Student: This site on a gamma-glutamylcyclotransferase family protein from the PVC group mixes acidic side chains, arginines and hydrophobic groups, mostly on loops. How does an antibody Fv cover the greasy parts while accommodating charges of both signs?

The target sequence is: MTQRLFVYGTLKRGLSRHAALAGQRFLGPGRTQPHYRLYVVADFPGLVRVADGAGRSIRGEVWEVSEACLRRLDEIEGVADALFYRAPVELTPPFDDRPVLAYLYAAPVRRLREFPGDEWPYRSSHPAD

The starting heavy and light variable domains are: VH: EVQLVESGGGLVQPGGSLRLSCAASGFTLNHISIHWVRQAPGKGLEWVASIFVSKGVTSYADSVKGRFTISADTSKNTAYLQMNSLRAEDTAVYYCARDGNDRDSDGKLILVTYMAYWGQGTLVTVSS VL: DIQMTQSPSSLSASVGDRVTITCRASQSIEIQLAWYQQKPGKAPKLLIYSADDLQSGVPSRFSGSRSGTDFTLTISSLQPEDFATYYCQQNWDTPYTFGQGTKVEIK

This is the structural model for those sequences.
Amino acid sequence: MTQRLFVYGTLKRGLSRHAALAGQRFLGPGRTQPHYRLYVVADFPGLVRVADGAGRSIRGEVWEVSEACLRRLDEIEGVADALFYRAPVELTPPFDDRPVLAYLYAAPVRRLREFPGDEWPYRSSHPAD
Amino acid sequence: EVQLVESGGGLVQPGGSLRLSCAASGFTLNHISIHWVRQAPGKGLEWVASIFVSKGVTSYADSVKGRFTISADTSKNTAYLQMNSLRAEDTAVYYCARDGNDRDSDGKLILVTYMAYWGQGTLVTVSS
Amino acid sequence: DIQMTQSPSSLSASVGDRVTITCRASQSIEIQLAWYQQKPGKAPKLLIYSADDLQSGVPSRFSGSRSGTDFTLTISSLQPEDFATYYCQQNWDTPYTFGQGTKVEIK
Repeated sequence: MTQRLFVYGTLKRGLSRHAALAGQRFLGPGRTQPHYRLYVVADFPGLVRVADGAGRSIRGEVWEVSEACLRRLDEIEGVADALFYRAPVELTPPFDDRPVLAYLYAAPVRRLREFPGDEWPYRSSHPAD
Repeated sequence: EVQLVESGGGLVQPGGSLRLSCAASGFTLNHISIHWVRQAPGKGLEWVASIFVSKGVTSYADSVKGRFTISADTSKNTAYLQMNSLRAEDTAVYYCARDGNDRDSDGKLILVTYMAYWGQGTLVTVSS
Repeated sequence: DIQMTQSPSSLSASVGDRVTITCRASQSIEIQLAWYQQKPGKAPKLLIYSADDLQSGVPSRFSGSRSGTDFTLTISSLQPEDFATYYCQQNWDTPYTFGQGTKVEIK
């Protein structure tokens, strides 16, 4: 059994935790609906869902992952300790036709800075597609 | 009760390697950052590397990228700094430090990323 | 890289004096600045975090403030144990740079 996972931080190809997706299937680049904000935590990002009209569209990658991979990722993401939680994420086409999960940041953001770009780790937003 | 003890410093020739250890007690490494900060004799403080242990997220100063590797072993409650291709300018006292991360009364993580607890340092001398 | 510029590099003061030390960031870091105290032969000790929050166990004569990219550490009435070197550090972005330090000496 497999699930779709949107990754937007250190799990992305070429970044420091990408090896945790070894053996999983890359489906393509993805982008959230404009209902999210990305915060800088301890040199990794945390995605937070916010009220409509207050958010941004965040770029990342969509992967097909096994349940075994999700169990490993839950440990890495500190789900048991409420650092992150796994939940559906709202994506734009072509990944809006099936449920896609993401790790959303669960701890307070009031002392964190918002990431200035729309794709970690790039501090400038991409030109419009 | 929080304690950090560095070890593994010593005299090494240029191009050599050392592995520093940072043994933690009074807390577990989960969901905290460990930092290495160095101070050359008579000089100021320089951040070297950090790791957020549970996520394995690492970062490095440009002066050490590709030569130094920070890691942690939660089963031994110990962080490490592997230093390769050492240069004379790496001569310093090396401190490990942890952040002020804690849990609130509801058990939720409170992230305080400033270096709240420090060890006493270990001297590394790179000289022929 | 974010440059952290401290001033002065050193100062001489008497017990009871009000001492101010400044730290300027080369770009906005909002409130993500800490102050540390270091005595000779000892590890640094955190005094102030988030620009103006006093670390537990630090005397209330220490305070921090911010105006834009300018940060100030104030010791309202200098005590004998406050003769040390003080460093600021930003944690806005890697590398987490320190200021060059300010040595506070007895006059």

Tutor: We can approach that by comparing each variant with the parent sequence, meaning the best design so far. Every structure and outcome here is a computed view of the interface, not a laboratory measurement. Numbering runs sequentially along each chain, without an antibody scheme, and binder residues are marked heavy or light.

Student: Heavy F52, in CDR-H2, rests against target A42, F44 and L83. Tell me whether the heavy F52Y variant gains or loses affinity.

Tutor: It is predicted to lose affinity, so the parent sequence stays. The variant has no reliable modelled placement, which leaves no new contacts to inspect. Plausibly, tyrosine's hydroxyl is costly to bury in a nonpolar patch.

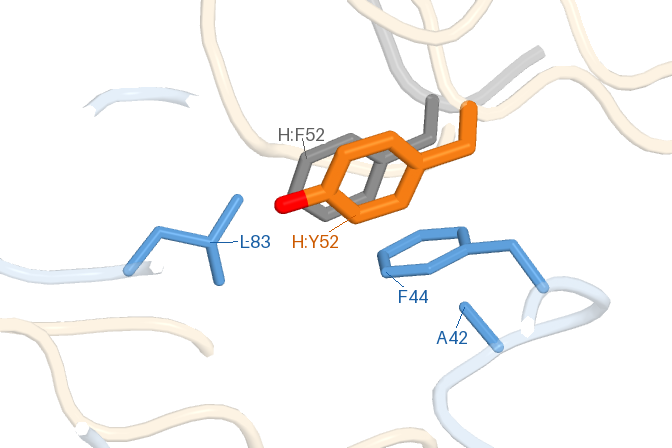
Heavy F52Y is shown with the old side chain in gray, the new one in orange, and target A42, F44 and L83 in blue. Only one of the repeated predictions is pictured each time, with dashes for its possible hydrogen bonds; the text counts only contacts that most of the models share.

Student: Light D53, in CDR-L2, forms a salt bridge with target R111. Is light D53G expected to enhance or reduce affinity?

Tutor: It is expected to reduce it, and aspartate stays. The resulting geometry is uncertain, but glycine has no charge to offer R111, so the missing ion pair is a likely cause.

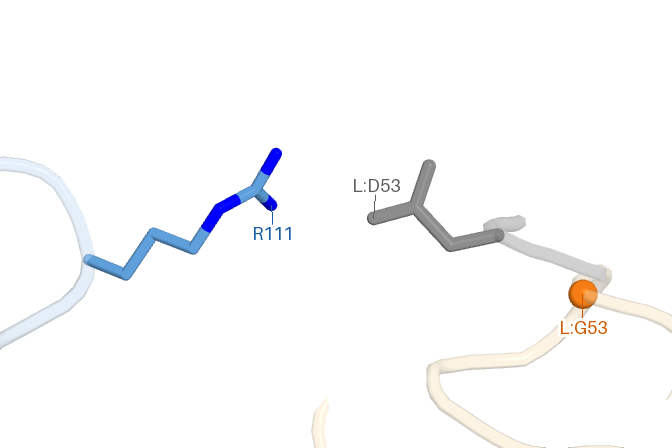
Light D53G is shown beside target R111.

Student: Heavy K55 pairs with target E77, lies against F44 and L83, and hydrogen-bonds through its backbone to R17. In the model, does heavy K55R tighten or loosen the complex?

Tutor: Neither; the modelled complex is about as tight, and lysine stays. Arginine keeps the E77 salt bridge and F44 contact, while light Q32 gains a hydrogen bond to the target R111 backbone. However, the arginine also leans on target R17, bringing like charges together, which may cancel any benefit.

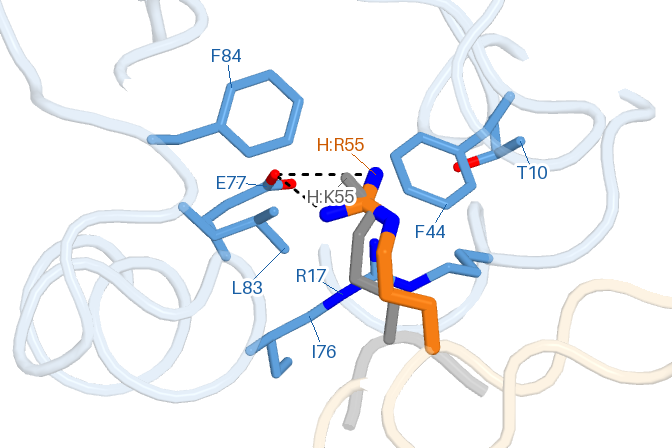
Heavy K55R is shown among target residues including R17, F44, E77 and L83.

Student: Heavy H31 hydrogen-bonds to target D81, and heavy R103 forms a salt bridge with it. Heavy G56 grazes target R17, and light T94 grazes target D43. Where does heavy H31N+G56D+R103E with light T94Y stand relative to the parent sequence?

Tutor: Far behind in predicted binding, so none is kept. No dependable bound arrangement emerges. Putting glutamate where arginine pairs with target D81 could turn attraction into repulsion, but with simultaneous substitutions we cannot assign the blame.

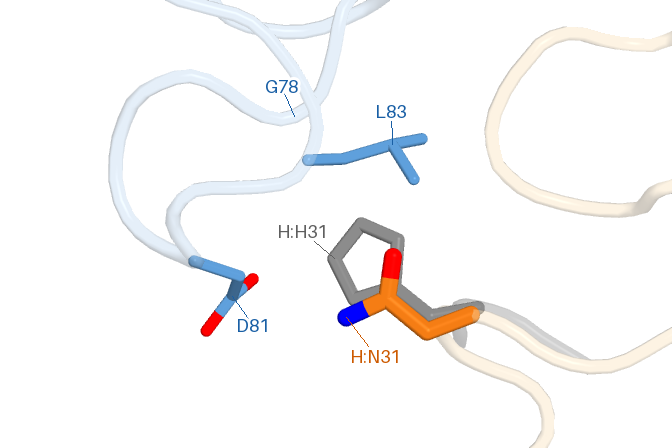
Heavy H31N, with the variant laid onto the earlier design's pose, is shown near target G78, D81 and L83.

Student: Heavy S54 only brushes target I76. What's the verdict on heavy S54I?

Tutor: Neutral, with predicted binding about unchanged, so serine stays. Isoleucine skims target E75, I76, G78 and L83 without settling against any, and probably buries too little surface to matter.

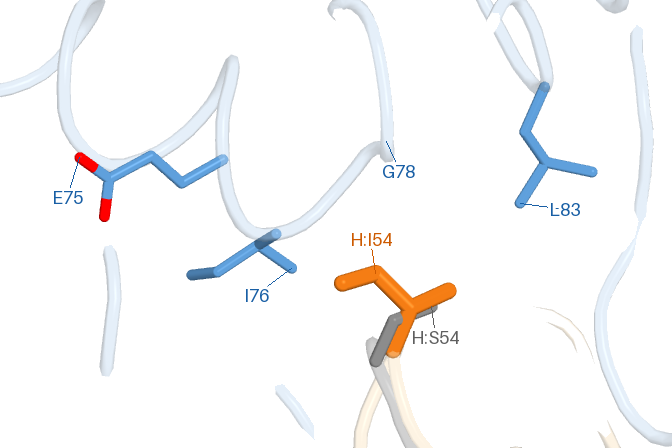
Heavy S54I is shown with target E75, I76, G78 and L83.

Student: Back to heavy G56 and its glancing contact with target R17. Does heavy G56L gain or lose affinity?

Tutor: It gains a great deal of predicted affinity and becomes the parent sequence. Leucine lies against R17, whose hydrocarbon stem can suit a nonpolar neighbour. The heavy S54 backbone now hydrogen-bonds to target R17, and heavy K55 gains contact with target T10 and a backbone hydrogen bond to S16. Meanwhile heavy H31 loses target D81, and heavy F52 loses target L83. Better seating of CDR-H2 seems to outweigh those losses.

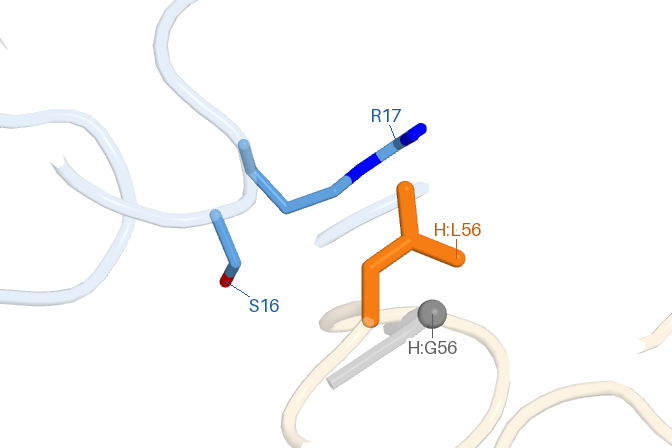
Heavy G56L is shown beside target S16 and R17.

Student: Now heavy H31 touches target G78 and hydrogen-bonds to the E75 backbone, while heavy V53 has no consistent partner. Heavy K108 touches target A82 and hydrogen-bonds to the A106 backbone. Light D93 pairs with target R113 but sits near the like-charged D43. Is heavy H31F+V53P+K108N with light D93Q expected to enhance or reduce affinity?

Tutor: It is expected to enhance it greatly, and all four enter the parent sequence. Heavy F31 covers target G78 and D81, while heavy P53 still makes no lasting contact. Heavy N108 keeps the backbone bond and nestles against target A106 and A107. Light Q93 gives up the salt bridge and scarcely reaches R113.

Elsewhere, hydrogen bonds form from heavy S54 to the target I76 backbone and from the light W92 backbone to target R113. Heavy L109 shifts its backbone pairing from target D81 to A82, and heavy L111 leaves target F44. Aromatic coverage, a stiffer loop and less repulsion near D43 might each help, but no substitution is tested alone.

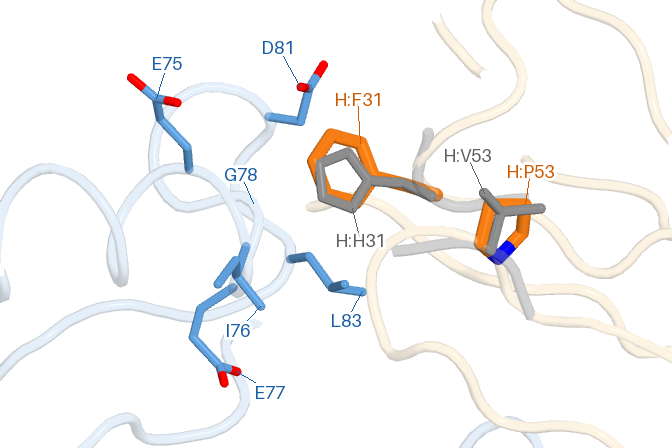
Heavy H31F+V53P is shown with target residues including E75, G78, D81 and L83.

Student: Heavy I34, in CDR-H1, has no persistent contact with the target. Does heavy I34M tighten or loosen the modelled complex?

Tutor: It loosens the modelled complex severely, so isoleucine stays. The variant cannot be placed with confidence, and contacts don't explain the result. This position usually faces the domain's core, so methionine may disturb the support beneath the loops.

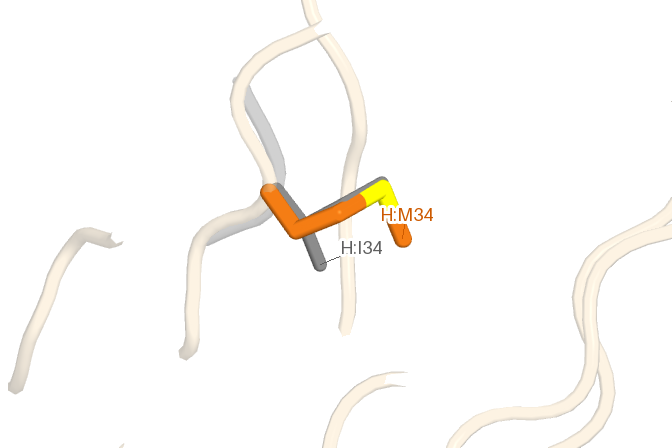
Heavy I34M is shown laid onto the earlier design's pose, with no target residue close enough to draw.

Student: Light Q32, in CDR-L1, hydrogen-bonds to the backbone of target R111. Where does light Q32H stand against the parent sequence?

Tutor: Ahead in predicted binding, and it is carried forward. Histidine trades that hydrogen bond for close contact with target L112 and R113. Its flat ring may fit this loop better than a flexible amide side chain does.

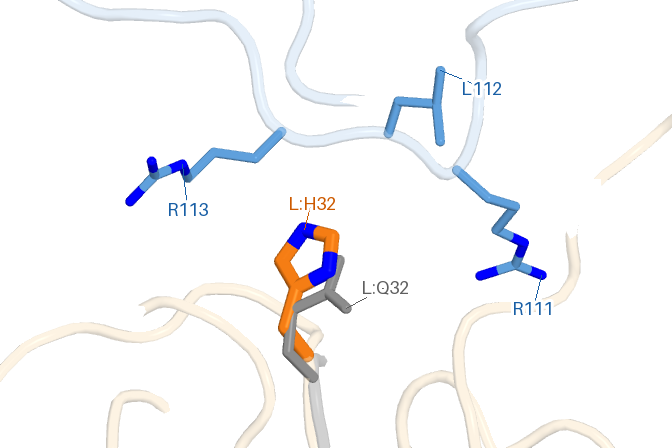
Light Q32H is shown with target R111, L112 and R113.

Student: Light W92, in CDR-L3, lies against target R113 and hydrogen-bonds to it through its own backbone. What's the verdict on light W92Y?

Tutor: Neutral. Predicted binding is about the same, and tryptophan stays. Tyrosine preserves both interactions, presumably because either ring offers enough surface and the hydrogen bond needs only the main chain.

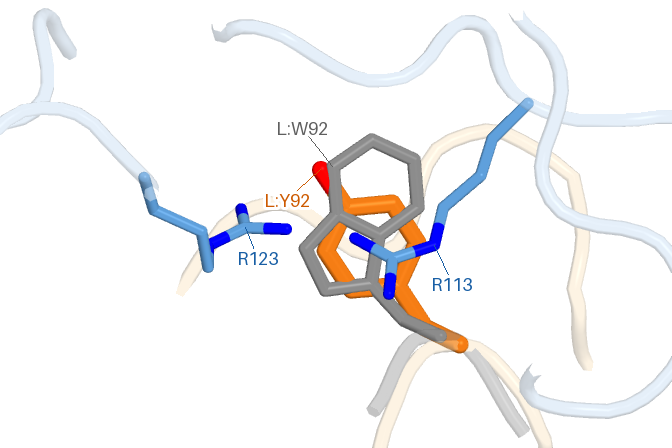
Light W92Y is shown near target R113 and R123.

Student: Heavy V57 sits against target D43 and F44. Tell me whether heavy V57I gains or loses affinity.

Tutor: It loses predicted affinity and is dropped. Isoleucine keeps D43 and reaches target T10 but loses F44. Heavy L111 picks up target V41, while heavy F52 loses the contact with target L83 that it has again in this parent sequence. The extra bulk may nudge CDR-H2 out of its fit.

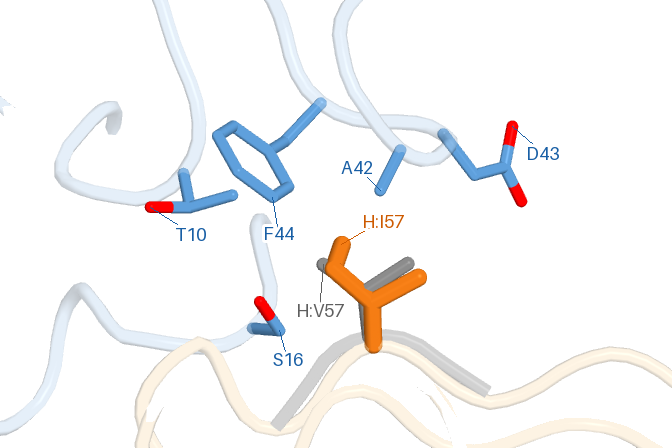
Heavy V57I is shown with target T10, S16, A42, D43 and F44.

Student: Heavy S54 now hydrogen-bonds to the target I76 backbone and, through its own backbone, to R17. Is heavy S54R expected to be affinity-enhancing or affinity-reducing?

Tutor: Expected to be strongly reducing, so serine stays. Arginine keeps the R17 bond and touches I76, but bonds to the target E75 backbone instead. Although heavy K55 gains a hydrogen bond to target T10, heavy F52 loses target L83, and heavy N108 loses its hold on target A106. Since isoleucine is tolerated here in the starting design, size alone may not be the problem. Arginine's length and charge could be shifting the binder on the site.

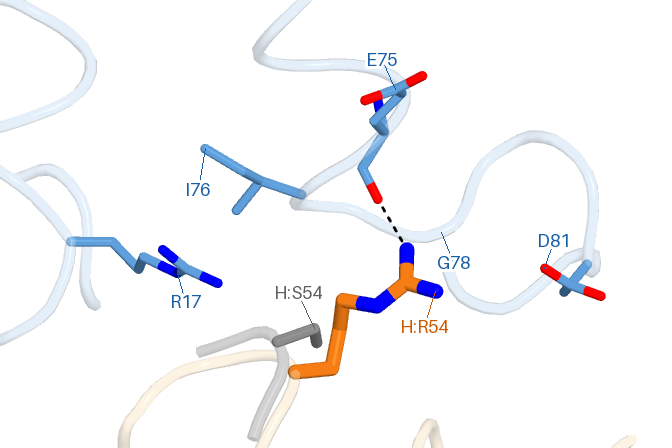
Heavy S54R is shown among target R17, E75, I76, G78 and D81.

Student: Heavy N108, in CDR-H3, contacts target A106 and A107 and hydrogen-bonds to the A106 backbone. In the model, does heavy N108V tighten or loosen the complex?

Tutor: It loosens the modelled complex, so asparagine stays. Valine meets target A107 and P108, but the A106 bond disappears, as does the backbone pairing of heavy L109 with target A82. Both lysine and asparagine make the A106 bond, suggesting that a hydrogen-bond donor here helps position the loop.

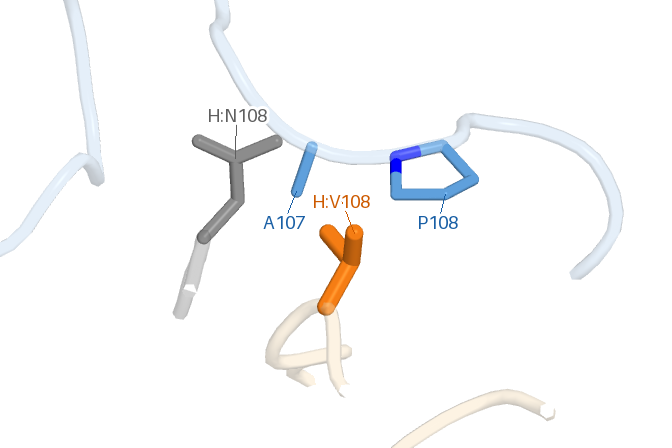
Heavy N108V is shown near target A107 and P108, with the old binder laid onto the new pose.

Student: Heavy S33 makes only marginal contact with target A42. Where does heavy S33K stand relative to the parent sequence?

Tutor: About level in predicted binding, so it isn't adopted. Lysine rests on A42 and forms a salt bridge with target D43, which also gains a hydrogen bond from light Y96. The cost of stripping water from the charges and restraining lysine may offset these additions.

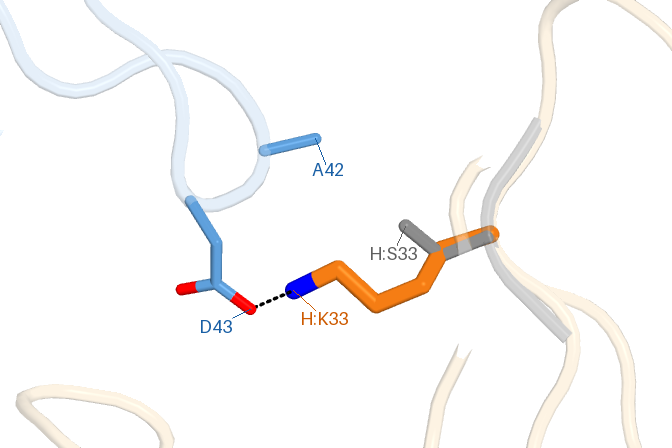
Heavy S33K is shown beside target A42 and D43.

Student: Heavy V57 still contacts target D43 and F44. What's the verdict on heavy V57A?

Tutor: Neutral in the prediction, and valine stays. Alanine keeps D43 but not F44. The heavy L56 backbone gains a hydrogen bond to target S16, while heavy K55 loses target T10. Because alanine also gives up F44, that loss alone cannot explain the isoleucine result. This position seems to tolerate shrinking better than growing.

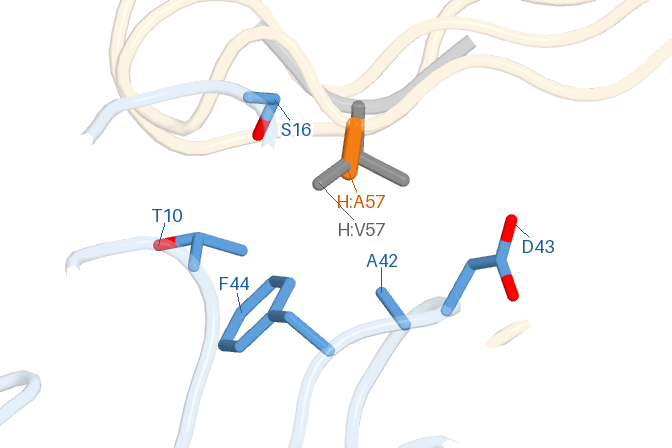
Heavy V57A is shown with target T10, S16, A42, D43 and F44.

Student: Which design comes out best overall?

Tutor: The one carrying heavy H31F+V53P+G56L+K108N and light Q32H+D93Q. It is predicted to bind far better than the start, with a confidently modelled interface.

Its sequence is: VH: EVQLVESGGGLVQPGGSLRLSCAASGFTLNFISIHWVRQAPGKGLEWVASIFPSKLVTSYADSVKGRFTISADTSKNTAYLQMNSLRAEDTAVYYCARDGNDRDSDGNLILVTYMAYWGQGTLVTVSS VL: DIQMTQSPSSLSASVGDRVTITCRASQSIEIHLAWYQQKPGKAPKLLIYSADDLQSGVPSRFSGSRSGTDFTLTISSLQPEDFATYYCQQNWQTPYTFGQGTKVEIK

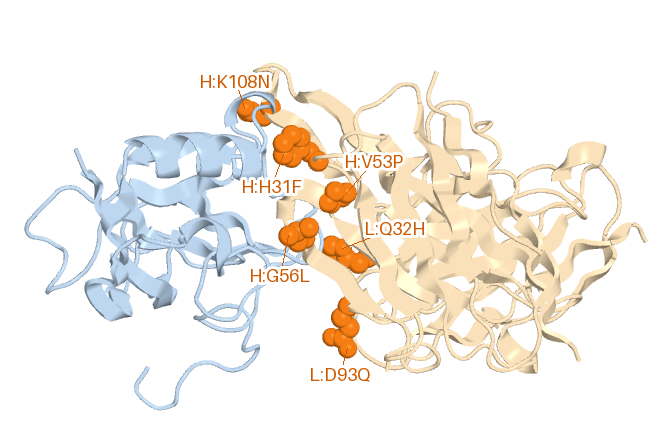
The whole final complex is shown with the target in pale blue, the binder in pale orange, and side chains that differ from the start as orange spheres.

Student: So what does this target want from a binder?

Tutor: The predictions favor a closely fitted CDR-H2, with leucine at heavy 56 against target R17 and phenylalanine at heavy 52 over target A42, F44 and L83. Serine at heavy 54 reaches the target I76 backbone, and either lysine or arginine at heavy 55 pairs with target E77. Heavy 57 does best as valine or alanine.

In CDR-H3, they favor a donor at heavy 108 for the target A106 backbone. The best design also sets heavy F31 and R103 against target D81, and heavy L109 and L111 against target L83, though their individual contributions are untested. Along the target's R111 to R113 loop, the preferences are aspartate at light 53, histidine at light 32, and tryptophan or tyrosine at light 92.

The predictions argue against a hydroxyl on the heavy 52 ring, arginine at heavy 54, extra bulk at heavy 57, valine at heavy 108, methionine at heavy 34 and glycine at light 53. Overall, they favor side chains that add snug contact while keeping the neighbouring loops seated.